Substitutions in a helical minibinder against an Acidobacteria porin

A binder at this site had to fit helices against β-strands rich in valine, isoleucine and glycine, where few side chains offered hydrogen bonds. The target was a porin family protein from Acidobacteria bacterium AB60. All structures and binding changes described here were computational predictions, not measurements.

Target sequence: MKVKKTLLLALLQSAFVGGLSAQTSPAALTPSTVYVGALPTTVNPDWGCANNSPVSCWNRQLFGVEAYAGVANIWNRVGIEGQARWLHWRGVQLPTGNLAENTYVIGPTFRLYTWHSLSAGGKFLVGVGSITIPKGYGPGQGNYLVYNPSVHINQRITQALTLRYEYEYQMWPSFSGALGNHGLTPNGFGVGVTYRIHSRVY

Starting binder, 75 residues: GVVLVLRIMIEILREMIRMLQRMLDRVNDDDDDDDDSEEERRWRRRQRMDIRIMMRLYRAMIKILEEIVKKRERQ

Predicted complex (target, then binder):
């Protein structure tokens, strides 16, 4: 568990350091952009709350933050991004326990449309997710595969700062929970800040 | 700069593949228990397939990133 957090932090730190020394030579076609960001998010975990059971279907919203780092335009409109998302349970049903839902994903990004200070894009990240529950509480704790398509709008604020408005839809097909439910489709929305690390070339 | 970050991403992808291999090994170890129903065996086969697909995706990303790094180092 701690190894996964350390790996993502190392990714973020390395992207930051690399960006400060980026742009060793100008490219005639497409300049690559190293970036880092953080995005507060709210996520519906979708673990079977349709029955409105008091034990399993409280307000169903998780709150947390995602951190990401990537390189845009490594090939035309295509880039690569790594992302960690840490969600915590805010329900009244589990006041004595720590429930966490974390994901660690990486994959391609796509810049789809640009209009003035706005751009639309998508991502298809894949990786692993981790659900942590208190010891002895029941099944459902473990590591699972995650597919994480998402779409976003970037709004340029300054040369270095953009706002990211992002909707994520995840698929956890290997999830198996205590209530006999299989598969999760967490989905959520967030607004975050992306810092673009650029070296200037004169 | 950019080349260094791309190399770090390649290493992260390699670590993800190692993690996926460990997950695959666990699924294979669980398959040694013959108490399992046919439904449980189908679930494990699907898990193995999904893990292998994700490993192939990561290997493809590594190959593409390595080619991009090679081209940028020649320039």
């Amino acid at each position: 568990m701690k190894v996964k957090k350390t790996l993502l932090l190392a990714l973020l730190q390395s992207a930051f350091v690399g960006g400060l020394s980026a742009q060793t030579s100008p490219a005639a076609l497409t300049p690559s952009t190293v970036y880092v960001g953080a995005l507060p998010t709210t996520v519906n975990p979708d673990w079977g709350c349709a029955n409105n059971s008091p034990v399993s279907c409280w307000n169903r919203q998780l709150f947390g933050v995602e951190a990401y780092a990537g390189v845009a335009n490594i090939w035309n409109r295509v880039g690569i991004e790594g992302q960690a998302r840490w969600l915590h349970w805010r329900g009244v049903q589990l006041p004595t326990g720590n429930l966490a839902e974390n994901t660690y994903v990486i994959g391609p990004t796509f810049r789809l449309y640009t209009w003035h200070s706005l751009s639309a894009g998508g991502k298809f990240l894949v990786g692993v997710g981790s659900i942590t529950i208190p010891k002895g509480y029941g099944p459902g704790q473990g590591n699972y595969l995650v597919y994480n398509p998402s779409v976003h709008i970037n709004q340029r604020i300054t040369q270095a700062l953009t706002l990211r408005y992002e909707y994520e839809y995840q698929m956890w097909p290997s999830f198996s929970g205590a209530l006999g439910n299989h598969g999760l489709t967490p989905n959520g929305f967030g607004v975050g800040v992306t810092y673009r690390i650029h070296s200037r070339v004169y | 700069g950019v080349v260094l970050v791309l190399r770090i991403m390649i290493e992260i992808l390699r670590e993800m593949i190692r993690m996926l291999q460990r997950m695959l090994d666990r699924v294979n170890d669980d398959d040694d228990d013959d108490d399992d129903s046919e439904e449980e065996r189908r679930w494990r086969r699907r898990q193995r397939m999904d893990i292998r697909i994700m490993m192939r995706l990561y290997r493809a990303m590594i190959k593409i990133l390595e080619e991009i790094v090679k081209k940028r180092e020649r320039q």

The binder met the target through two helices. Each mutant was made from, and compared with, the best design up to that point, termed the parent. All substitutions were in the binder.

In Leu13→Glu + Gln47→Pro + Leu65→Ile, the original leucines lay against target Ile106 and Ile80, respectively, and Gln47 grazed target Ser174. The mutant was flagged as probably looser than the parent and had no reliable pose. A charge facing nonpolar surface or a proline within helix 2 could have been responsible, but these were not separated.

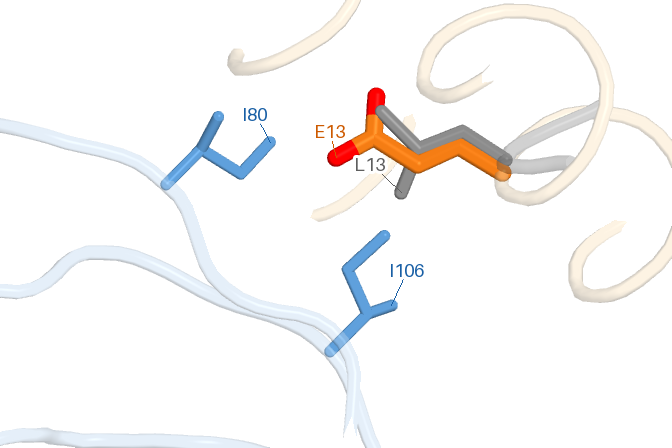
Leu13→Glu on the parent's pose near target Ile80 and Ile106, with the old side chain gray, the new one orange and target residues blue. In every panel, a dashed line is a polar contact in that particular model; the text goes by what most predictions agree on, which may be fewer bonds.

Gly1→Trp replaced a terminal residue with no lasting target contact. Predicted binding was weaker, and the complex could not be modelled with confidence. The contacts offered no explanation.

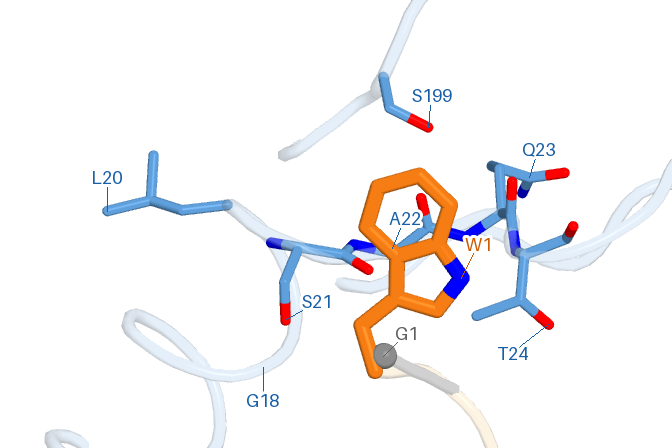
Gly1→Trp on the parent's pose, with target residues including Leu20, Ser21 and Gln23.

In Val5→Ala + Trp43→His + Gln47→Lys, Val5 had touched target Val34 and Val71, Trp43 had rested on target Ser174, and Gln47 had grazed that serine. Predicted affinity increased, and the mutant became the parent. Ala5 kept only Val34, while His43 and Lys47 both contacted Ser174, the histidine hydrogen-bonding to its backbone. A better polar match to this loop was plausible, although no single substitution could be credited.

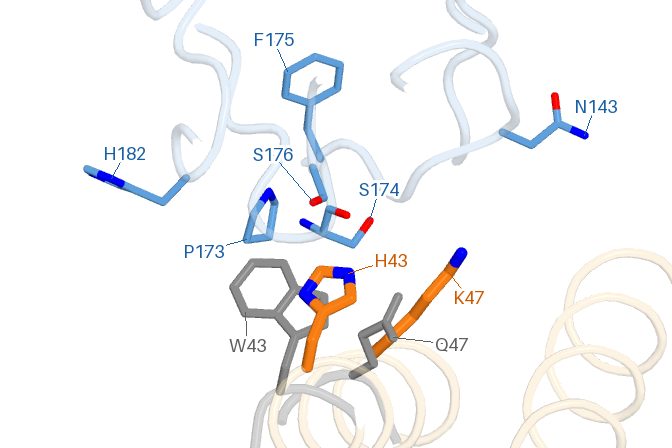
Trp43→His + Gln47→Lys, with target Ser174 and its neighbours Pro173 and Phe175.

Ala5→Glu + Leu6→Lys + Met9→Phe altered one face of helix 1, where Ala5 met target Val34, Leu6 met Val71 and Ile74, and Met9 met Ala69, Gly70 and Ile80. The prediction pointed to a large affinity loss, with no dependable pose. Placing charges against hydrophobic side chains was a likely cause, though the phenylalanine may have contributed.

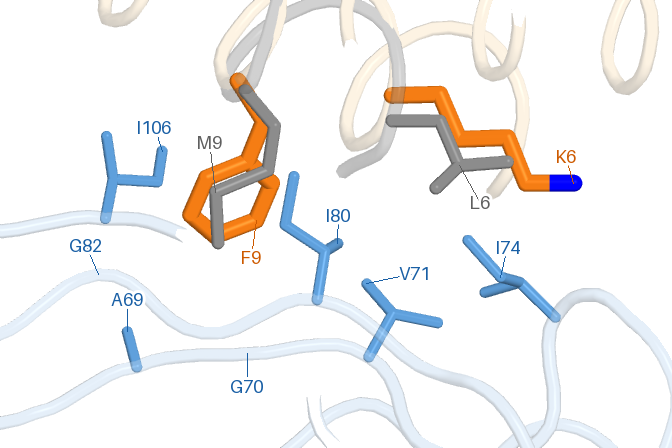
Met9→Phe + Leu6→Lys on the parent's pose, with target Ala69, Gly70, Val71, Ile74 and Ile80.

Met9→Leu changed only the residue lying on target Ala69, Gly70 and Ile80. It was flagged as probably far looser than the parent. Leu9 merely brushed target Val71, Ile80 and Ile106, the pose shifted, and binder His43 and Lys47 lost their packing on Ser174. The shorter, branched side chain apparently could not reach the strand surface at Ala69 and Gly70.

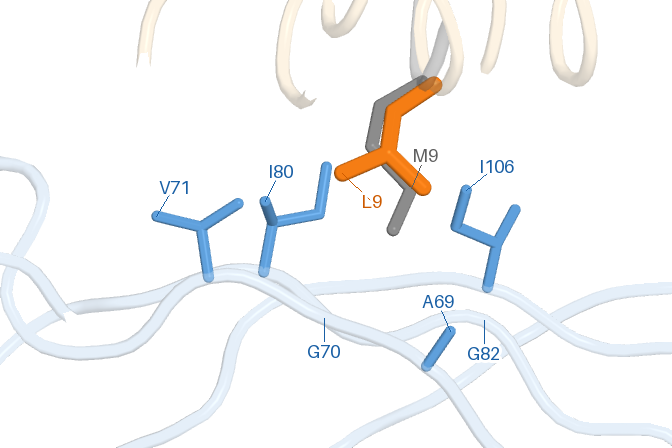
Met9→Leu, with target Ala69, Gly70, Val71, Ile80 and Ile106.

Lys71→Arg exchanged a helix 2 residue that had no persistent target contact. Modelled binding was about the same, and the parent was retained. Arg71 likewise stayed clear of the target and preserved the charge.

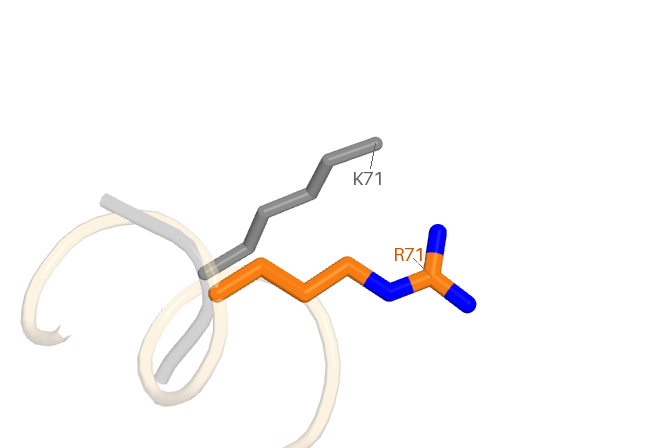
Lys71→Arg, with no target residue near enough to be drawn.

Leu57→Met involved another helix 2 residue without a stable contact. Computed affinity rose, and the substitution was carried forward. Met57 just reached target Val126. Its longer, flexible chain may have extended the nonpolar interface, although so light a contact was only a partial explanation.

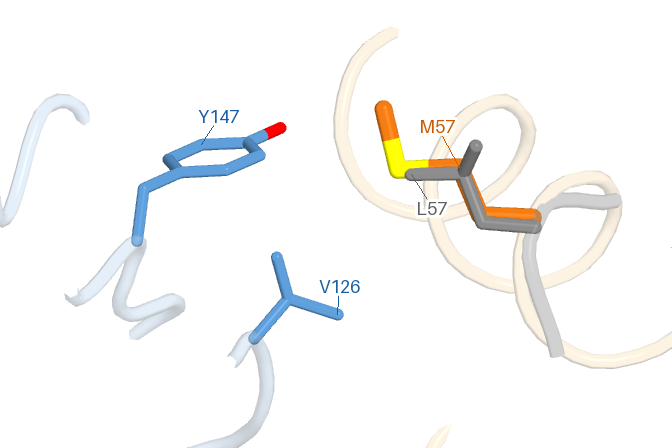
Leu57→Met, with target Val126 and Tyr147.

In Val2→Ala + Ile51→Val + Met54→Glu, Val2 had contacted target Ser32, Ile51 had lain on Leu145, and Met54 had spanned Val126, Gly127, Leu145 and Tyr147. A large loss of affinity was predicted, and no credible pose emerged. Burying a carboxylate in that broad nonpolar patch was the likeliest cause, but the two truncations could also have mattered.

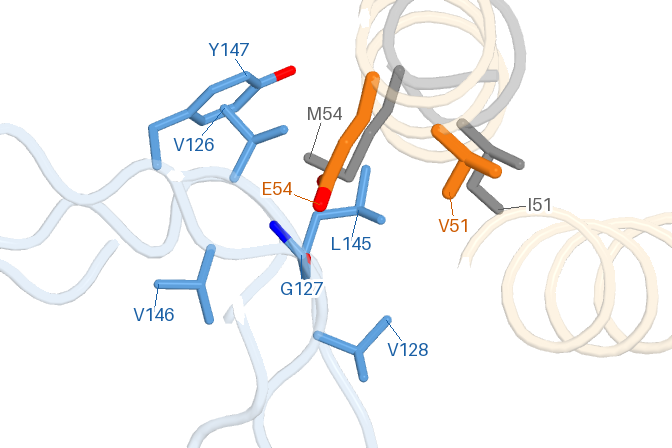
Met54→Glu + Ile51→Val on the parent's pose, with target Val126, Gly127, Leu145 and Tyr147.

Ile64→Trp enlarged a helix 2 residue that had not consistently reached the target. The mutant was flagged as probably tighter and became the parent. Trp64 packed against target Ile74, Trp75, Val78 and Ile80, while binder Met9 lost Ile80 and binder Ile12 lost Ile106. The broad indole presumably covered enough additional hydrophobic surface to outweigh those losses.

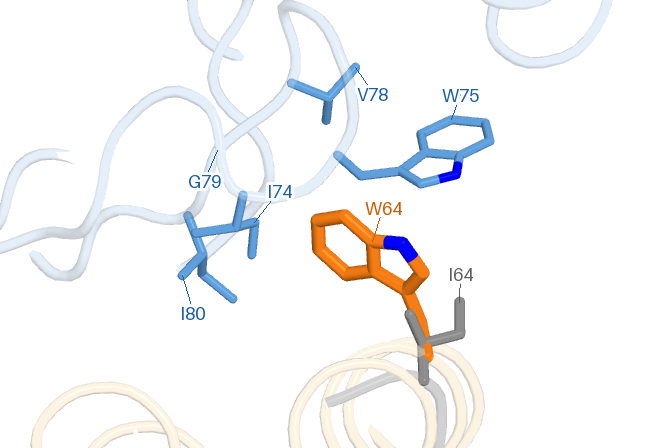
Ile64→Trp, with target Ile74, Trp75, Val78, Gly79 and Ile80.

Lys71→Arg was repeated in this parent, where the lysine still had no regular partner. Predicted binding was essentially unchanged, and the lysine was kept. Arg71 grazed target Leu20 and binder Met9 lost target Ala69, apparently with little net effect.

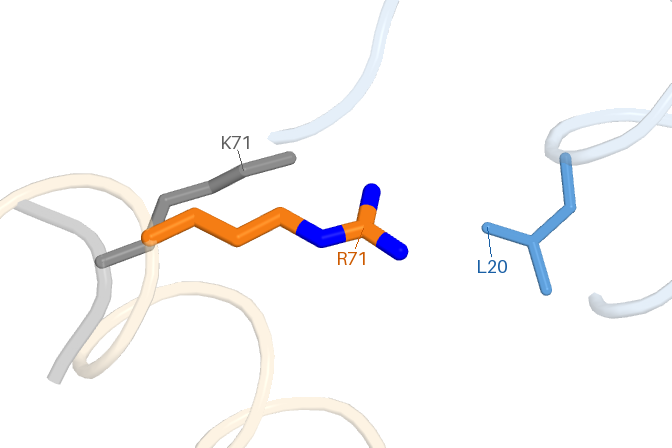
Lys71→Arg, with target Leu20.

Met16→Ile replaced a helix 1 residue in light contact with target Tyr104, Gly127 and Val128. Computed affinity fell sharply. Ile16 only skimmed target Ile106, while binder Met9 lost Ala69 and binder Met23 lost Val128. A short, β-branched side chain may have disturbed the seating of the helix, so the methionine seemed to matter more than its light contacts implied.

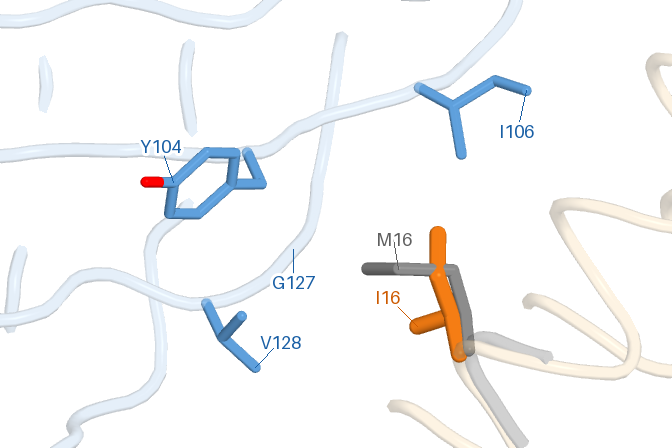
Met16→Ile, with target Tyr104, Ile106, Gly127 and Val128.

Ile68→Gln placed an amide where isoleucine had met target Ile74. The prediction indicated little or no affinity change, and the parent stood. Gln68 still contacted Ile74. Binder Trp64 lost Trp75 and Ile80, but binder Met9 and Ile12 regained Ile80 and Ile106, and binder His43 regained its backbone bond to Ser174. These shifts may have offset one another.

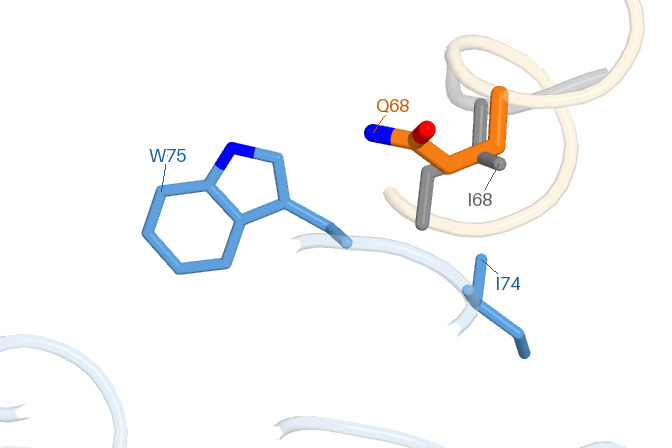
Ile68→Gln, with target Ile74 and Trp75.

In Val2→Ala + Leu20→Phe + Ile51→Glu, Val2 had rested on target Ser32, binder Leu20 had brushed Val128 and Leu145, and Ile51 had covered Leu145. The mutant was flagged as probably much looser. Ala2 only grazed Ser32, Val34 and Val71, Phe20 lay on Gly127, and Glu51 had no steady partner. Binder Tyr58 lost its backbone bond to Gly127, and binder Met9 and Met23 lost Ala69 and Val128. Uncovering Leu145 or crowding Gly127 could have contributed to the decline.

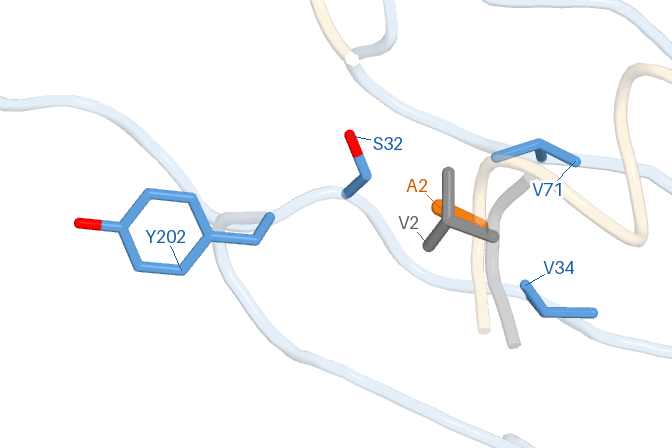
Val2→Ala, with target Ser32, Val34, Val71 and Tyr202.

In Gly1→Ser + Val2→Ile + Lys70→Arg, Gly1 had skimmed target Val34, Val2 had touched Ser32, and Lys70 had lacked a stable partner. Expected binding was about the same, and none was adopted. Ser1 and Arg70 behaved like their predecessors, Ile2 added target Val71, and binder Met9 lost Ala69. These conservative exchanges seemed to leave the fit largely intact.

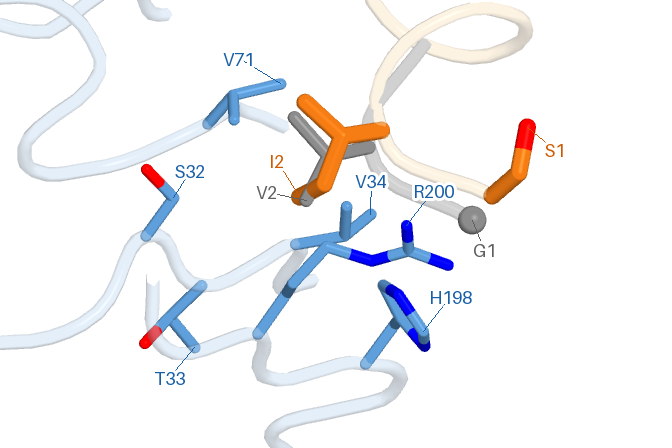
Val2→Ile + Gly1→Ser, with target Ser32, Thr33, Val34 and Val71.

Met9→Tyr introduced a ring where methionine now lay on target Ala69 and Gly70. Predicted affinity was maintained, and the parent was unchanged. Tyr9 hydrogen-bonded to the backbone of Ala69 and Gly82 and packed on Gly70, Ile80, Gly82 and Ile106. Binder Ile12 and Met57 gained Ile106 and Tyr147, while binder Ala5, Met23 and Tyr58 lost Val34, Val128 and Ile106, respectively. Unlike leucine, tyrosine evidently reached the strand, but its gains appeared to be cancelled elsewhere.

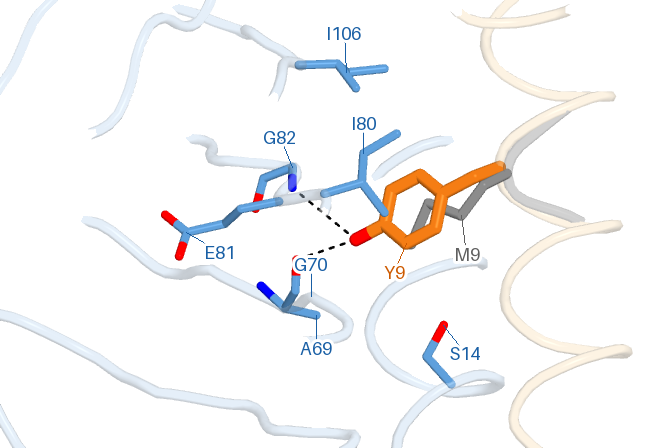
Met9→Tyr, with the parent laid onto the mutant's pose near target Ala69, Gly70, Ile80, Gly82 and Ile106.

In Gly1→Met + Met49→Leu + Tyr58→Trp, Gly1 had grazed target Val34 and Met49 had made no sustained contact. Tyr58 had packed on target Ile106 and Val126 and hydrogen-bonded to the backbone of Val126 and Gly127. A large affinity loss was predicted. Met1 packed on Val34, Leu49 remained unengaged, and Trp58 kept the packing but not the hydrogen bonds. Binder Met16 gained Ile106, while binder Met9, Met23 and Trp64 lost Ala69, Val128 and Ile80. The missing bonds were a plausible, though not isolated, cause.

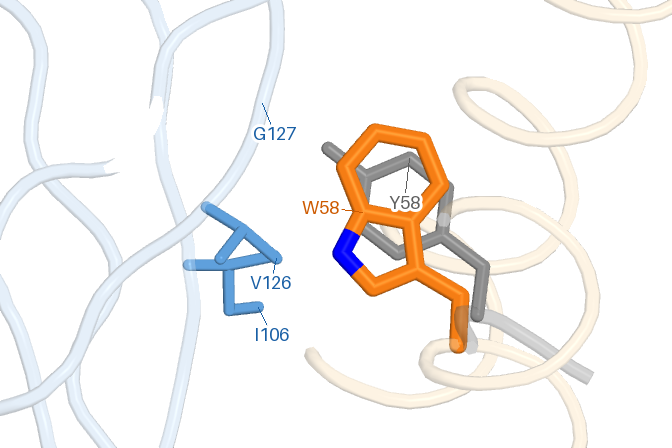
Tyr58→Trp, with target Ile106, Val126 and Gly127.

Tyr58→Lys removed the same ring from target Ile106, Val126 and Gly127. The mutant was flagged as probably binding much like the parent, which was kept. Lys58 packed on Val126 and still bonded to its backbone. Binder Met9 and Met16 gained Ile106, binder Val2 gained Val71, and binder Met23 lost Val128. Together with the tryptophan mutant, this suggested that a donor able to reach the backbone mattered more than aromaticity.

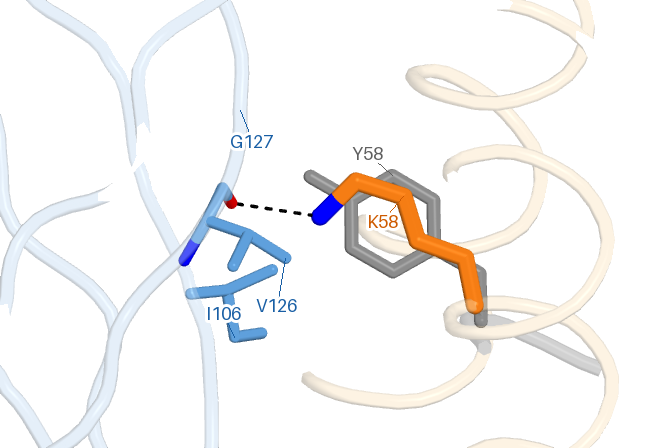
Tyr58→Lys, with target Ile106, Val126 and Gly127.

The best design carried Val5→Ala + Trp43→His + Gln47→Lys + Leu57→Met + Ile64→Trp. It had a confidently modelled interface and was predicted to bind far better than the starting binder, although the Ser174 contacts were no longer among its steady ones.

Final binder: GVVLALRIMIEILREMIRMLQRMLDRVNDDDDDDDDSEEERRHRRRKRMDIRIMMRMYRAMIKWLEEIVKKRERQ

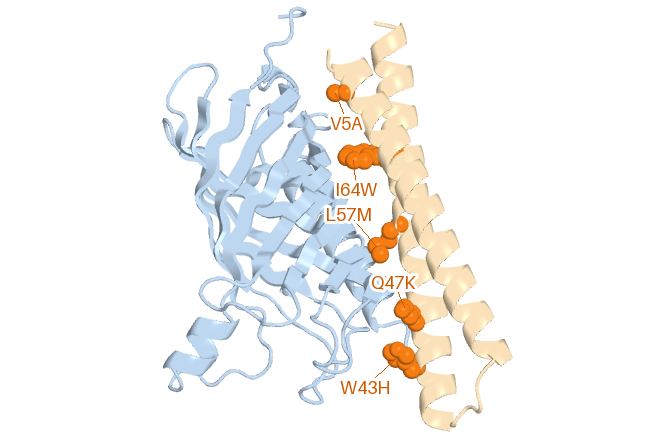
The final complex, with the target pale blue, the binder pale orange and side chains differing from the start as orange spheres.

Overall, the predictions favored broad nonpolar coverage with a well-placed bond to the target backbone. On binder helix 2, this meant tryptophan at 64 over target Ile74, Trp75, Val78 and Ile80, methionine at 57 beside Val126, and probably hydrophobic residues at 51 and 54 over Leu145 and its neighbours. Position 58 accepted tyrosine or lysine, both bonding to the Val126 backbone. On helix 1, the predictions favored a long side chain at 9, methionine or tyrosine, and methionine at 16. Binder Leu6, Leu13, Met19, Met23, Met61 and Leu65 supplied further packing, and Arg72 bonded to target Ser32 and the Ile74 backbone, but none was tested alone. Positions 68, 70 and 71 tolerated the exchanges tried. The predictions disfavored leucine at 9, isoleucine at 16 and tryptophan at 1 and, on the evidence of combined substitutions only, tryptophan at 58, proline in helix 2 and charges at 5, 6, 13, 51 or 54.